# Side-chain changes in a minibinder against a WXG100 family protein

The site on this WXG100 family type VII secretion target, from Actinomycetes, is a mostly helical surface where aliphatic and aromatic side chains lie among polar and charged ones. A partner, here a 71-residue minibinder, must cover the nonpolar groups while leaving the polar ones either paired or in water. All structures and effects described here are computed, and none has been confirmed by experiment.

Target sequence: MAVGGELATLRDLHKTLDTSAQEIEKVSGDVDKSVQSTVWTGTNAEKFRDAWQTFKPTLTPKLVEAMNEAKEDIKMQHNNLAAATGESDRI

Starting binder sequence: MSKELRRNLRRLVQKIPDLIISAAGDNVELQADARKAVEVAEKDDEETDAEFDAAIEAFLIRFKENEEALQ

A model of the two together, with the target as the first chain:
Amino acid sequence: MAVGGELATLRDLHKTLDTSAQEIEKVSGDVDKSVQSTVWTGTNAEKFRDAWQTFKPTLTPKLVEAMNEAKEDIKMQHNNLAAATGESDRI
Amino acid sequence: MSKELRRNLRRLVQKIPDLIISAAGDNVELQADARKAVEVAEKDDEETDAEFDAAIEAFLIRFKENEEALQ
Repeated sequence: MAVGGELATLRDLHKTLDTSAQEIEKVSGDVDKSVQSTVWTGTNAEKFRDAWQTFKPTLTPKLVEAMNEAKEDIKMQHNNLAAATGESDRI
Repeated sequence: MSKELRRNLRRLVQKIPDLIISAAGDNVELQADARKAVEVAEKDDEETDAEFDAAIEAFLIRFKENEEALQ
């Protein structure tokens, strides 16, 4: 893969990580909102809500923070490669 | 379980199937729960709604139990 192809691949991965992190935040929020709906009540509903609250941190913030860290690493790799090869493109 | 919650949970599982499975760690029973939830979420069919509800409930509840046991 030529340097231009490597830079494009890194840019695409950076965008994919950014987009995916945003999508995970949205779907987690949608679940969180719907799990707290007052329509579903009773002991089983509360047990499920408690279980969801235990699982939710795995998604936000833990997974999202890891994806954002990877995104920053990819940005650094892209910009360092561009600089080393005389390309002016930066992300 | 409400229809909206089920739809959102299906979307979640479909977005991150590998995370759902990896969250089970070494717990064999939780691994089975995770794989079942992923399998049924991919079907995305009203006919499987009850099966999905059972699978995702089992996974989340056992996930909580597993986390408590690790303390």

Each design is made from, and compared with, the baseline, meaning the best binder up to that point. Changed positions always belong to the binder.

1. Changing R to A at position 11, E to L at position 57 and F to D at position 63 makes predicted affinity fall sharply. In helix 1, A11 loses the arginine's salt bridge to target D30. In helix 4, L57 still meets target F48, but D63 hardly reaches target T54 and F55, which the phenylalanine covered. A carboxylate is probably a poor neighbour for that aromatic patch, although the changes cannot be weighed separately. The starting binder remains the baseline.

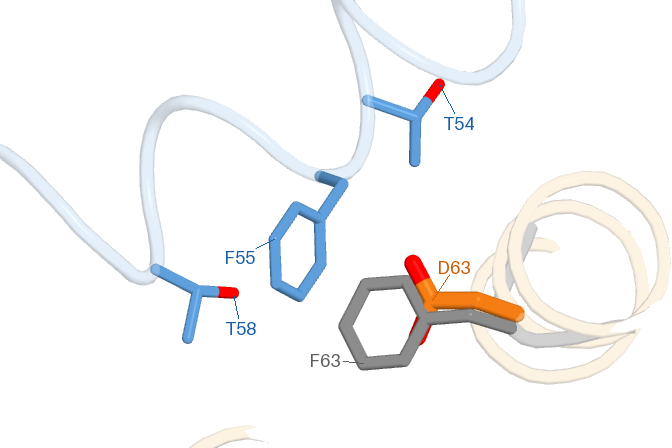
F to D at binder position 63 beside target T54, F55 and T58, with the old side chain gray, the new one orange and target residues blue. Dashes in these pictures mark polar contacts in a single prediction; the discussion ignores those that don't recur across predictions.

2. With K to L at position 15 and F to Y at position 63, predicted affinity rises. In helix 1, L15 trades a salt bridge to target E23 for nonpolar contact with E23 and V27, and binder R11 switches its salt bridge from target D30 to E23. Y63 keeps a ring against target T54 and F55. Wider nonpolar coverage may explain the gain, but neither change is isolated. Both enter the baseline.

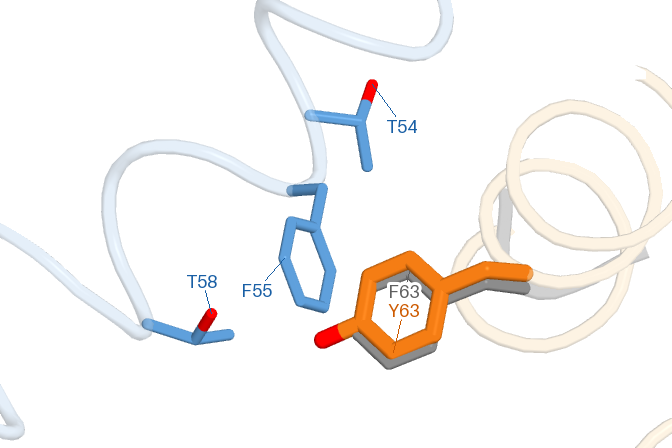
F to Y at binder position 63, with target T54, F55 and T58.

3. Predicted affinity falls steeply on changing L to S at position 12. From helix 1, the leucine reaches target V27, W52 and L59, whereas serine retains only V27. The small polar side chain probably leaves a hydrophobic hollow unfilled, and new hydrogen bonds elsewhere, to target T38 and T58, do not compensate. L12 stays.

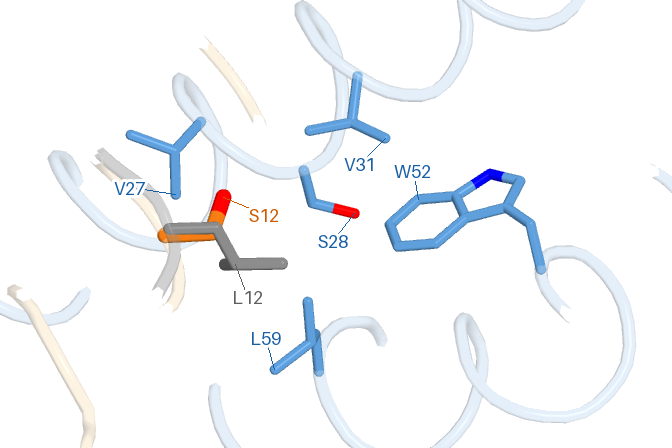
L to S at binder position 12, with target V27, S28, V31, W52 and L59.

4. This design combines N to R at position 8, L to I at position 9 and L to V at position 12, and predicted affinity falls a long way. In the baseline, N8 hydrogen bonds to target S34 and the D30 backbone, L9 rests against target V31 and F48, and L12 reaches target W52. The variant cannot be placed reliably on the target, so its contacts are unknown. Two β-branched residues may suit helix 1 poorly, but that is conjecture. None of the changes is kept.

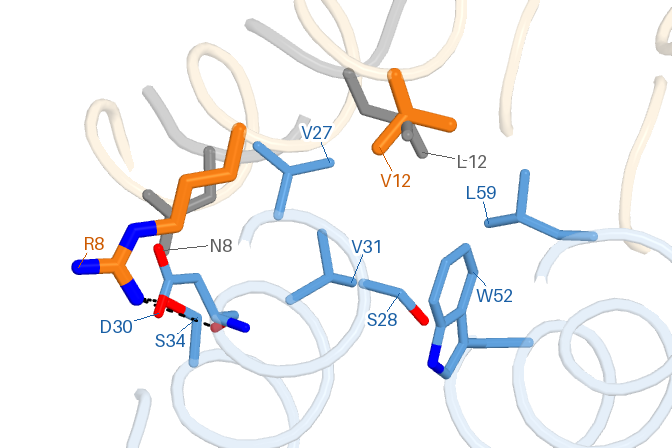
N to R at binder position 8 and L to V at position 12, with target V27, S28, D30, V31, S34, W52 and L59.

5. For L to Y at position 12, predicted affinity falls. The tyrosine keeps target V27 and W52, loses L59, adds S28, V31 and F55, and hydrogen bonds to T60. These extra contacts do not account for the decline. Together with the serine result, it suggests that this hollow selects for size and shape, and that a large ring fits less comfortably than leucine. The baseline keeps L12.

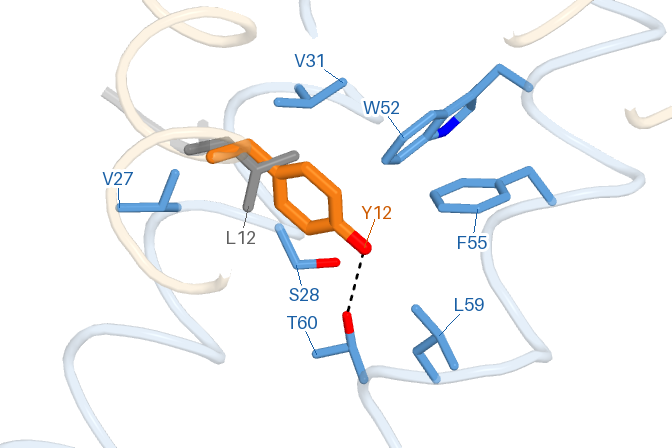
L to Y at binder position 12, with target V27, S28, V31, W52, F55, L59 and T60.

6. When N to D at position 8 accompanies Y to F at position 63 and K to R at position 64, predicted affinity falls. D8 holds the hydrogen bond to target S34 but loses the one to the D30 backbone, and it brings a negative charge close to that aspartate. F63 and R64 keep their predecessors' partners. Repulsion is a plausible cause, though a contribution from the helix 4 changes cannot be excluded. The design is set aside.

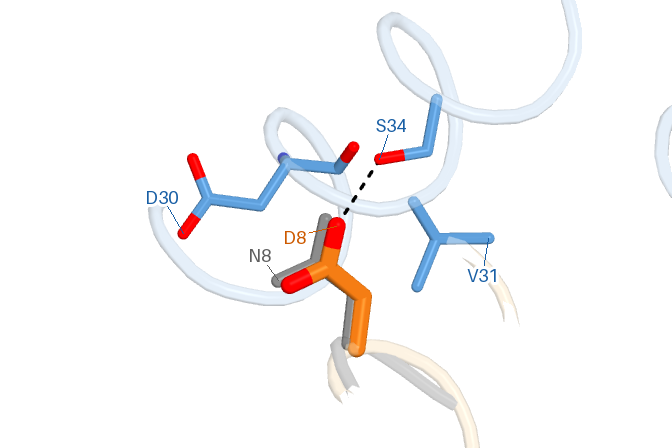
N to D at binder position 8, with target D30, V31 and S34.

7. Changing L to F at position 19 makes predicted affinity rise. This helix 2 leucine only grazes target L59 and L63, while the phenylalanine lies against both and against T58. Binder Y63 also gains contact with target T58, and binder R11 returns from target E23 to D30. The larger side chain appears to bridge a gap to this nonpolar patch. F19 joins the baseline.

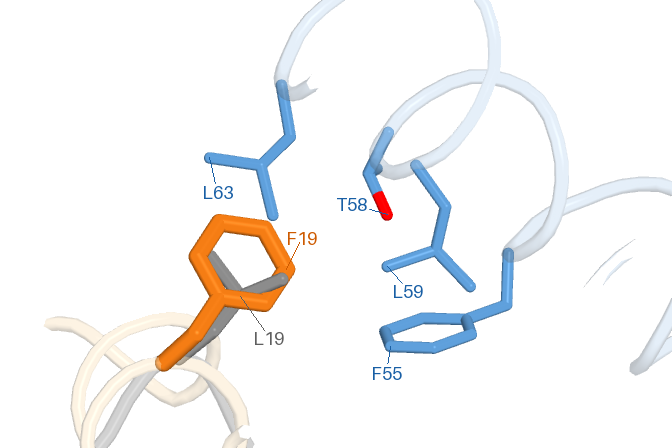
L to F at binder position 19, with target F55, T58, L59 and L63.

8. R to K at position 11 leaves predicted affinity essentially unchanged. The arginine contacts target V27 and pairs with D30, but also sits near the like charge of target K26. Lysine gives up both charge interactions and only brushes V27. Attraction and repulsion may cancel, or an exposed salt bridge may simply be worth little here. R11 is retained.

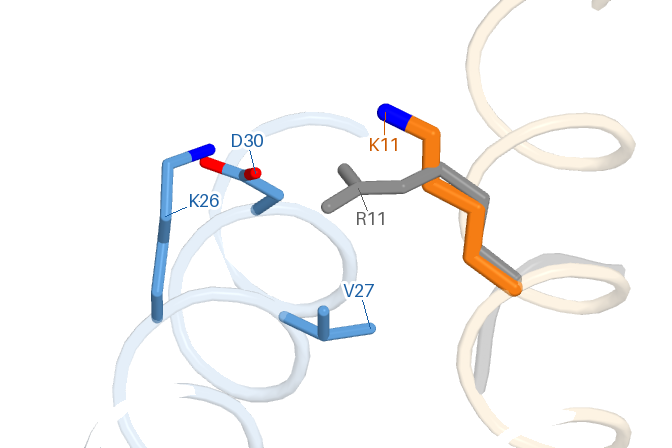
R to K at binder position 11, with target K26, V27 and D30.

9. Predicted affinity falls with L to K at position 15, F to L at position 19 and L to F at position 60. K15 regains its salt bridge to target E23 but loses contact with I24, and L19 draws back from target T58, L59 and L63. In helix 4, F60 adds target W52 to the leucine's F48 and F55. Because the first two changes reverse parts of earlier gains, the effect of F60 itself is unresolved. The baseline stands.

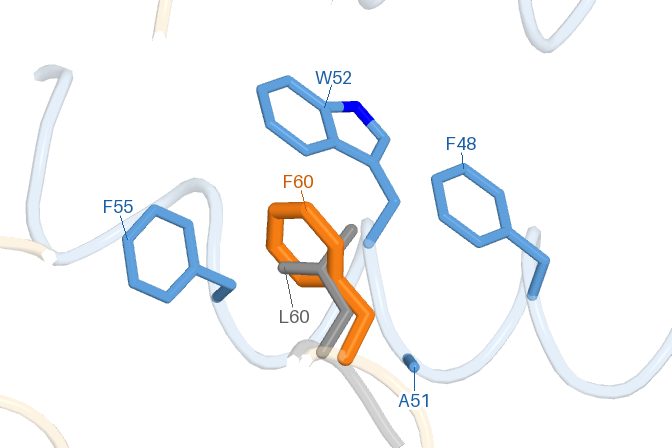
L to F at binder position 60, with target F48, A51, W52 and F55.

10. The changes are L to M at position 5, I to T at position 20 and F to K at position 59, and predicted affinity falls heavily. M5, in helix 1, keeps the leucine's contacts with target S34, V35, W40 and F48. Binder I20 and F59 both lay against target F55, but T20 has no persistent target contact and K59 scarcely reaches the ring. Loss of nonpolar cover around F55 is the likeliest explanation, perhaps along with weaker packing between the binder's own helices. Nothing is carried forward.

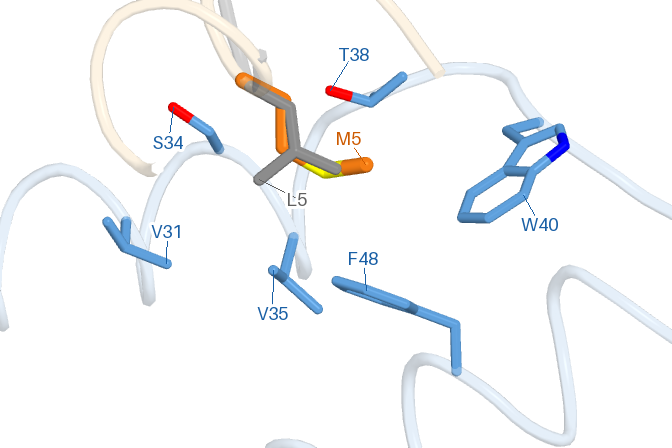
L to M at binder position 5, with target V31, S34, V35, T38, W40 and F48.

11. Pairing F to S at position 19 with A to L at position 23 brings a large fall in predicted affinity. Serine abandons target T58 and L59 and only skims L63. Further along helix 2, L23 makes fuller contact with target F55 than alanine did. The uncovered patch may be responsible, or the added bulk at position 23 may crowd its neighbours. Both changes are dropped.

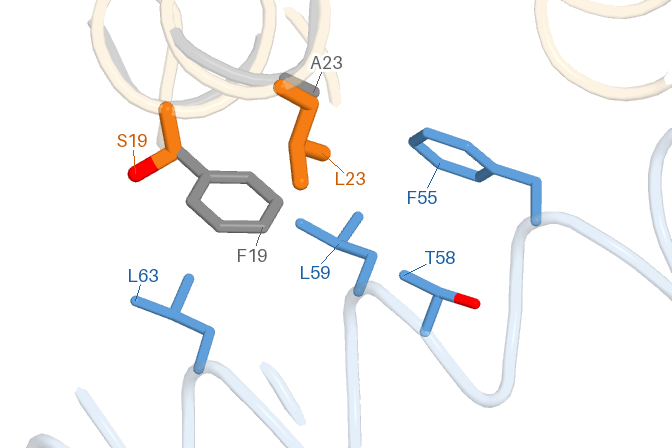
F to S at binder position 19 and A to L at position 23, with target F55, T58, L59 and L63.

12. After F to E at position 19, predicted affinity stays about level. Glutamate keeps contact with target L63 but not T58 or L59, while binder I16 picks up target L59. That shift might offset the loss, but the contacts do not fully explain why a charged residue matches a ring that outperformed leucine. An aromatic side chain is evidently not required here. F19 remains in the baseline.

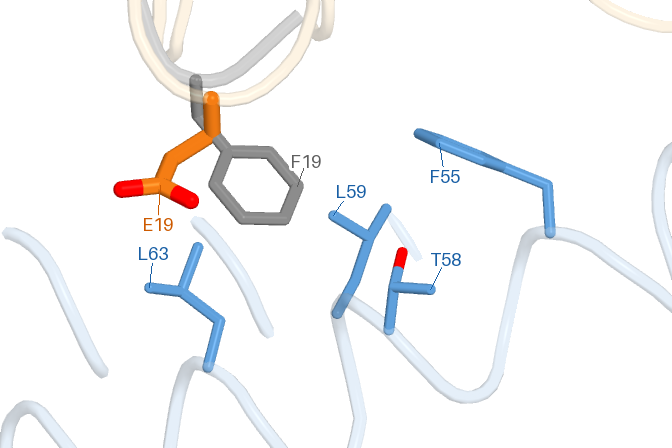
F to E at binder position 19, with target F55, T58, L59 and L63.

13. With L to A at position 9, L to M at position 60 and I to N at position 61, predicted affinity rises. A9 withdraws from target F48 and only grazes V31. M60 reaches target W52 as well as F48 and F55, while N61 lies at the margin, near target K47, F48 and A51. Binder S2, I56 and E57 gain contact with target V39, F48 and W40, respectively. A smaller residue at 9 and a flexible one at 60 may let helix 4 settle against the aromatic rings, though the credit belongs to the set. All three enter the baseline.

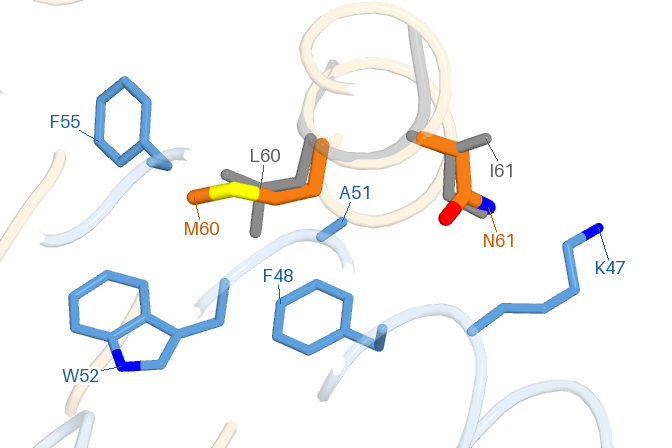
L to M at binder position 60 and I to N at position 61, with target K47, F48, A51, W52 and F55.

14. Predicted affinity hardly moves for I to L at position 16, in the loop after helix 1. Leucine keeps target I24 and adds L63, but binder L12 loses target V31 and binder L15 loses target V27. The isomers seem to redistribute nonpolar contact with no net benefit. I16 stays.

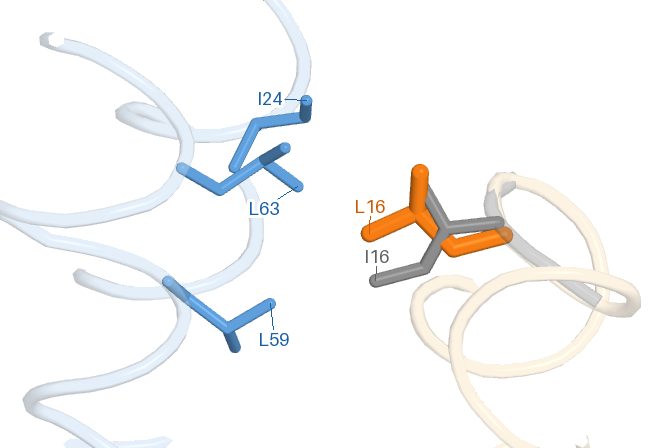
I to L at binder position 16, with target I24, L59 and L63.

15. Changing E to S at position 4, R to L at position 11 and E to M at position 57 makes predicted affinity fall. S4 loses most of the glutamate's contact with target S34. L11, like the arginine in this baseline, has only a glancing contact with target V27, and M57 adds target N44 to W40 and F48. These modest differences give no clear cause, although removing charged residues could affect solvation or helix stability. The changes are not kept.

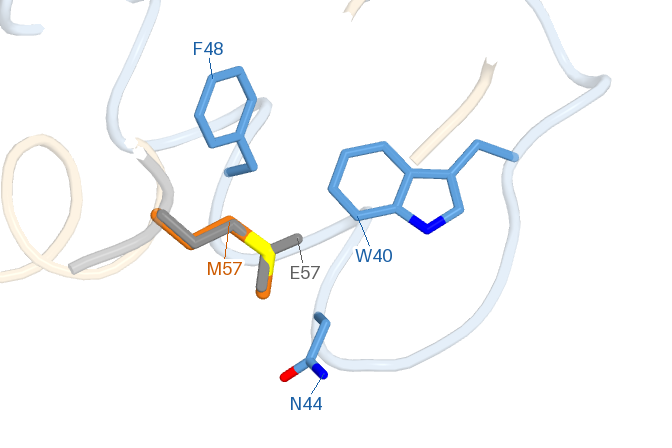
E to M at binder position 57, with target W40, N44 and F48.

16. A design with L to I at position 12, I to V at position 56 and E to Q at position 57 also shows a fall in predicted affinity. I12 keeps target V27 and L59 but loses V31 and W52. V56 still meets target F48, and Q57 exchanges target W40 for contact with N44, including a hydrogen bond to its backbone. The poorer reach of isoleucine fits a preference for leucine's shape at position 12, although it is not tested alone. The baseline is unchanged.

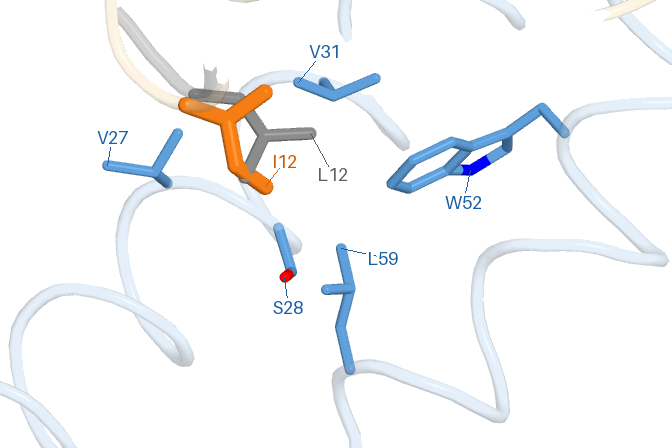
L to I at binder position 12, with target V27, S28, V31, W52 and L59.

17. Predicted affinity falls sharply with E to P at position 4, I to T at position 16 and I to V at position 20. P4 makes little contact with target S34 and may disturb the start of helix 1. T16 keeps target I24 and adds L63, placing a hydroxyl among nonpolar groups. V20 loses the isoleucine's contact with target F55, as threonine did in design 10. Any of these could contribute, and none is adopted.

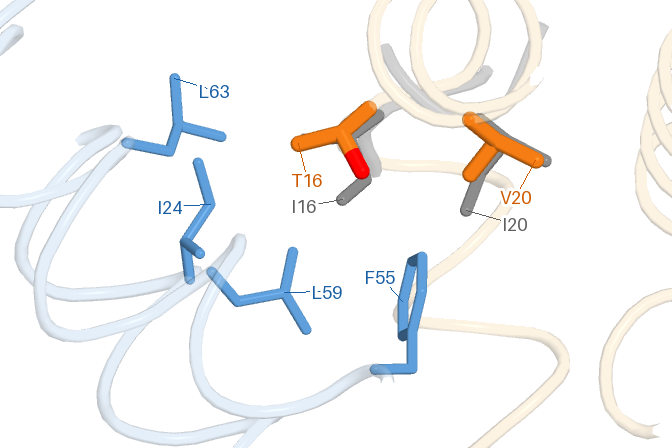
I to T at binder position 16 and I to V at position 20, with target I24, F55, L59 and L63.

18. N to R at position 8, made alone, has no appreciable effect on predicted affinity. Arginine reproduces the asparagine's hydrogen bonds to target S34 and the D30 backbone, along with its contact with V31. This tolerance suggests that the loss in design 4 arose at positions 9 and 12, or from the combination, though the baseline has since changed. N8 is retained.

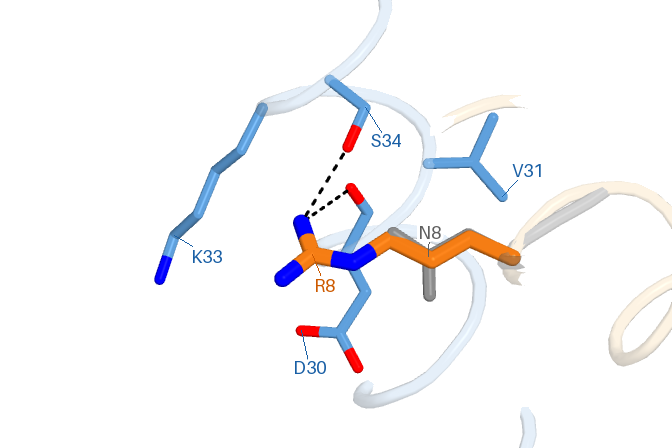
N to R at binder position 8, with target D30, V31, K33 and S34.

The best binder overall is design 13, with a confidently modelled interface and a predicted affinity far above that of the start. It carries A9, L15, F19, M60, N61 and Y63.

Final binder sequence: MSKELRRNARRLVQLIPDFIISAAGDNVELQADARKAVEVAEKDDEETDAEFDAAIEAFMNRYKENEEALQ

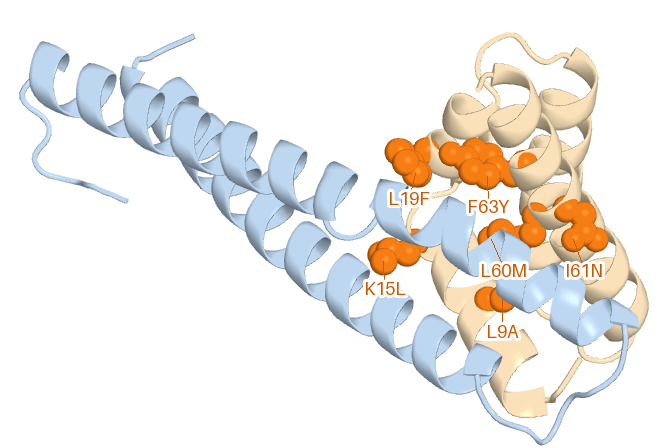
The final complex, with the target pale blue, the binder pale orange and side chains that differ from the start shown as orange spheres.

The predictions favor a binder that covers this target's hydrophobic surface with closely fitting side chains. The clearest preference is for leucine at position 12, against target V27, V31, W52 and L59, where both serine and tyrosine do worse. Around target F48, W52 and F55, the favored arrangement has I20, F59, flexible M60 and an aromatic residue at 63, with alanine at 9, although this evidence comes from combined changes. Nonpolar side chains at 5, 15 and 16 extend the cover toward target W40 and I24. At position 19, facing target T58, L59 and L63, phenylalanine outperforms leucine, yet glutamate does about as well.

At the polar edge, the predictions favor a hydrogen bond donor at position 8, either asparagine or arginine, and depend little on a salt bridge from position 11. The features to avoid, all seen in designs with lower predicted affinity, are a negative charge beside target D30, shortened or charged side chains at positions 20, 59 and 63 around target F55, and any poorer fit at position 12.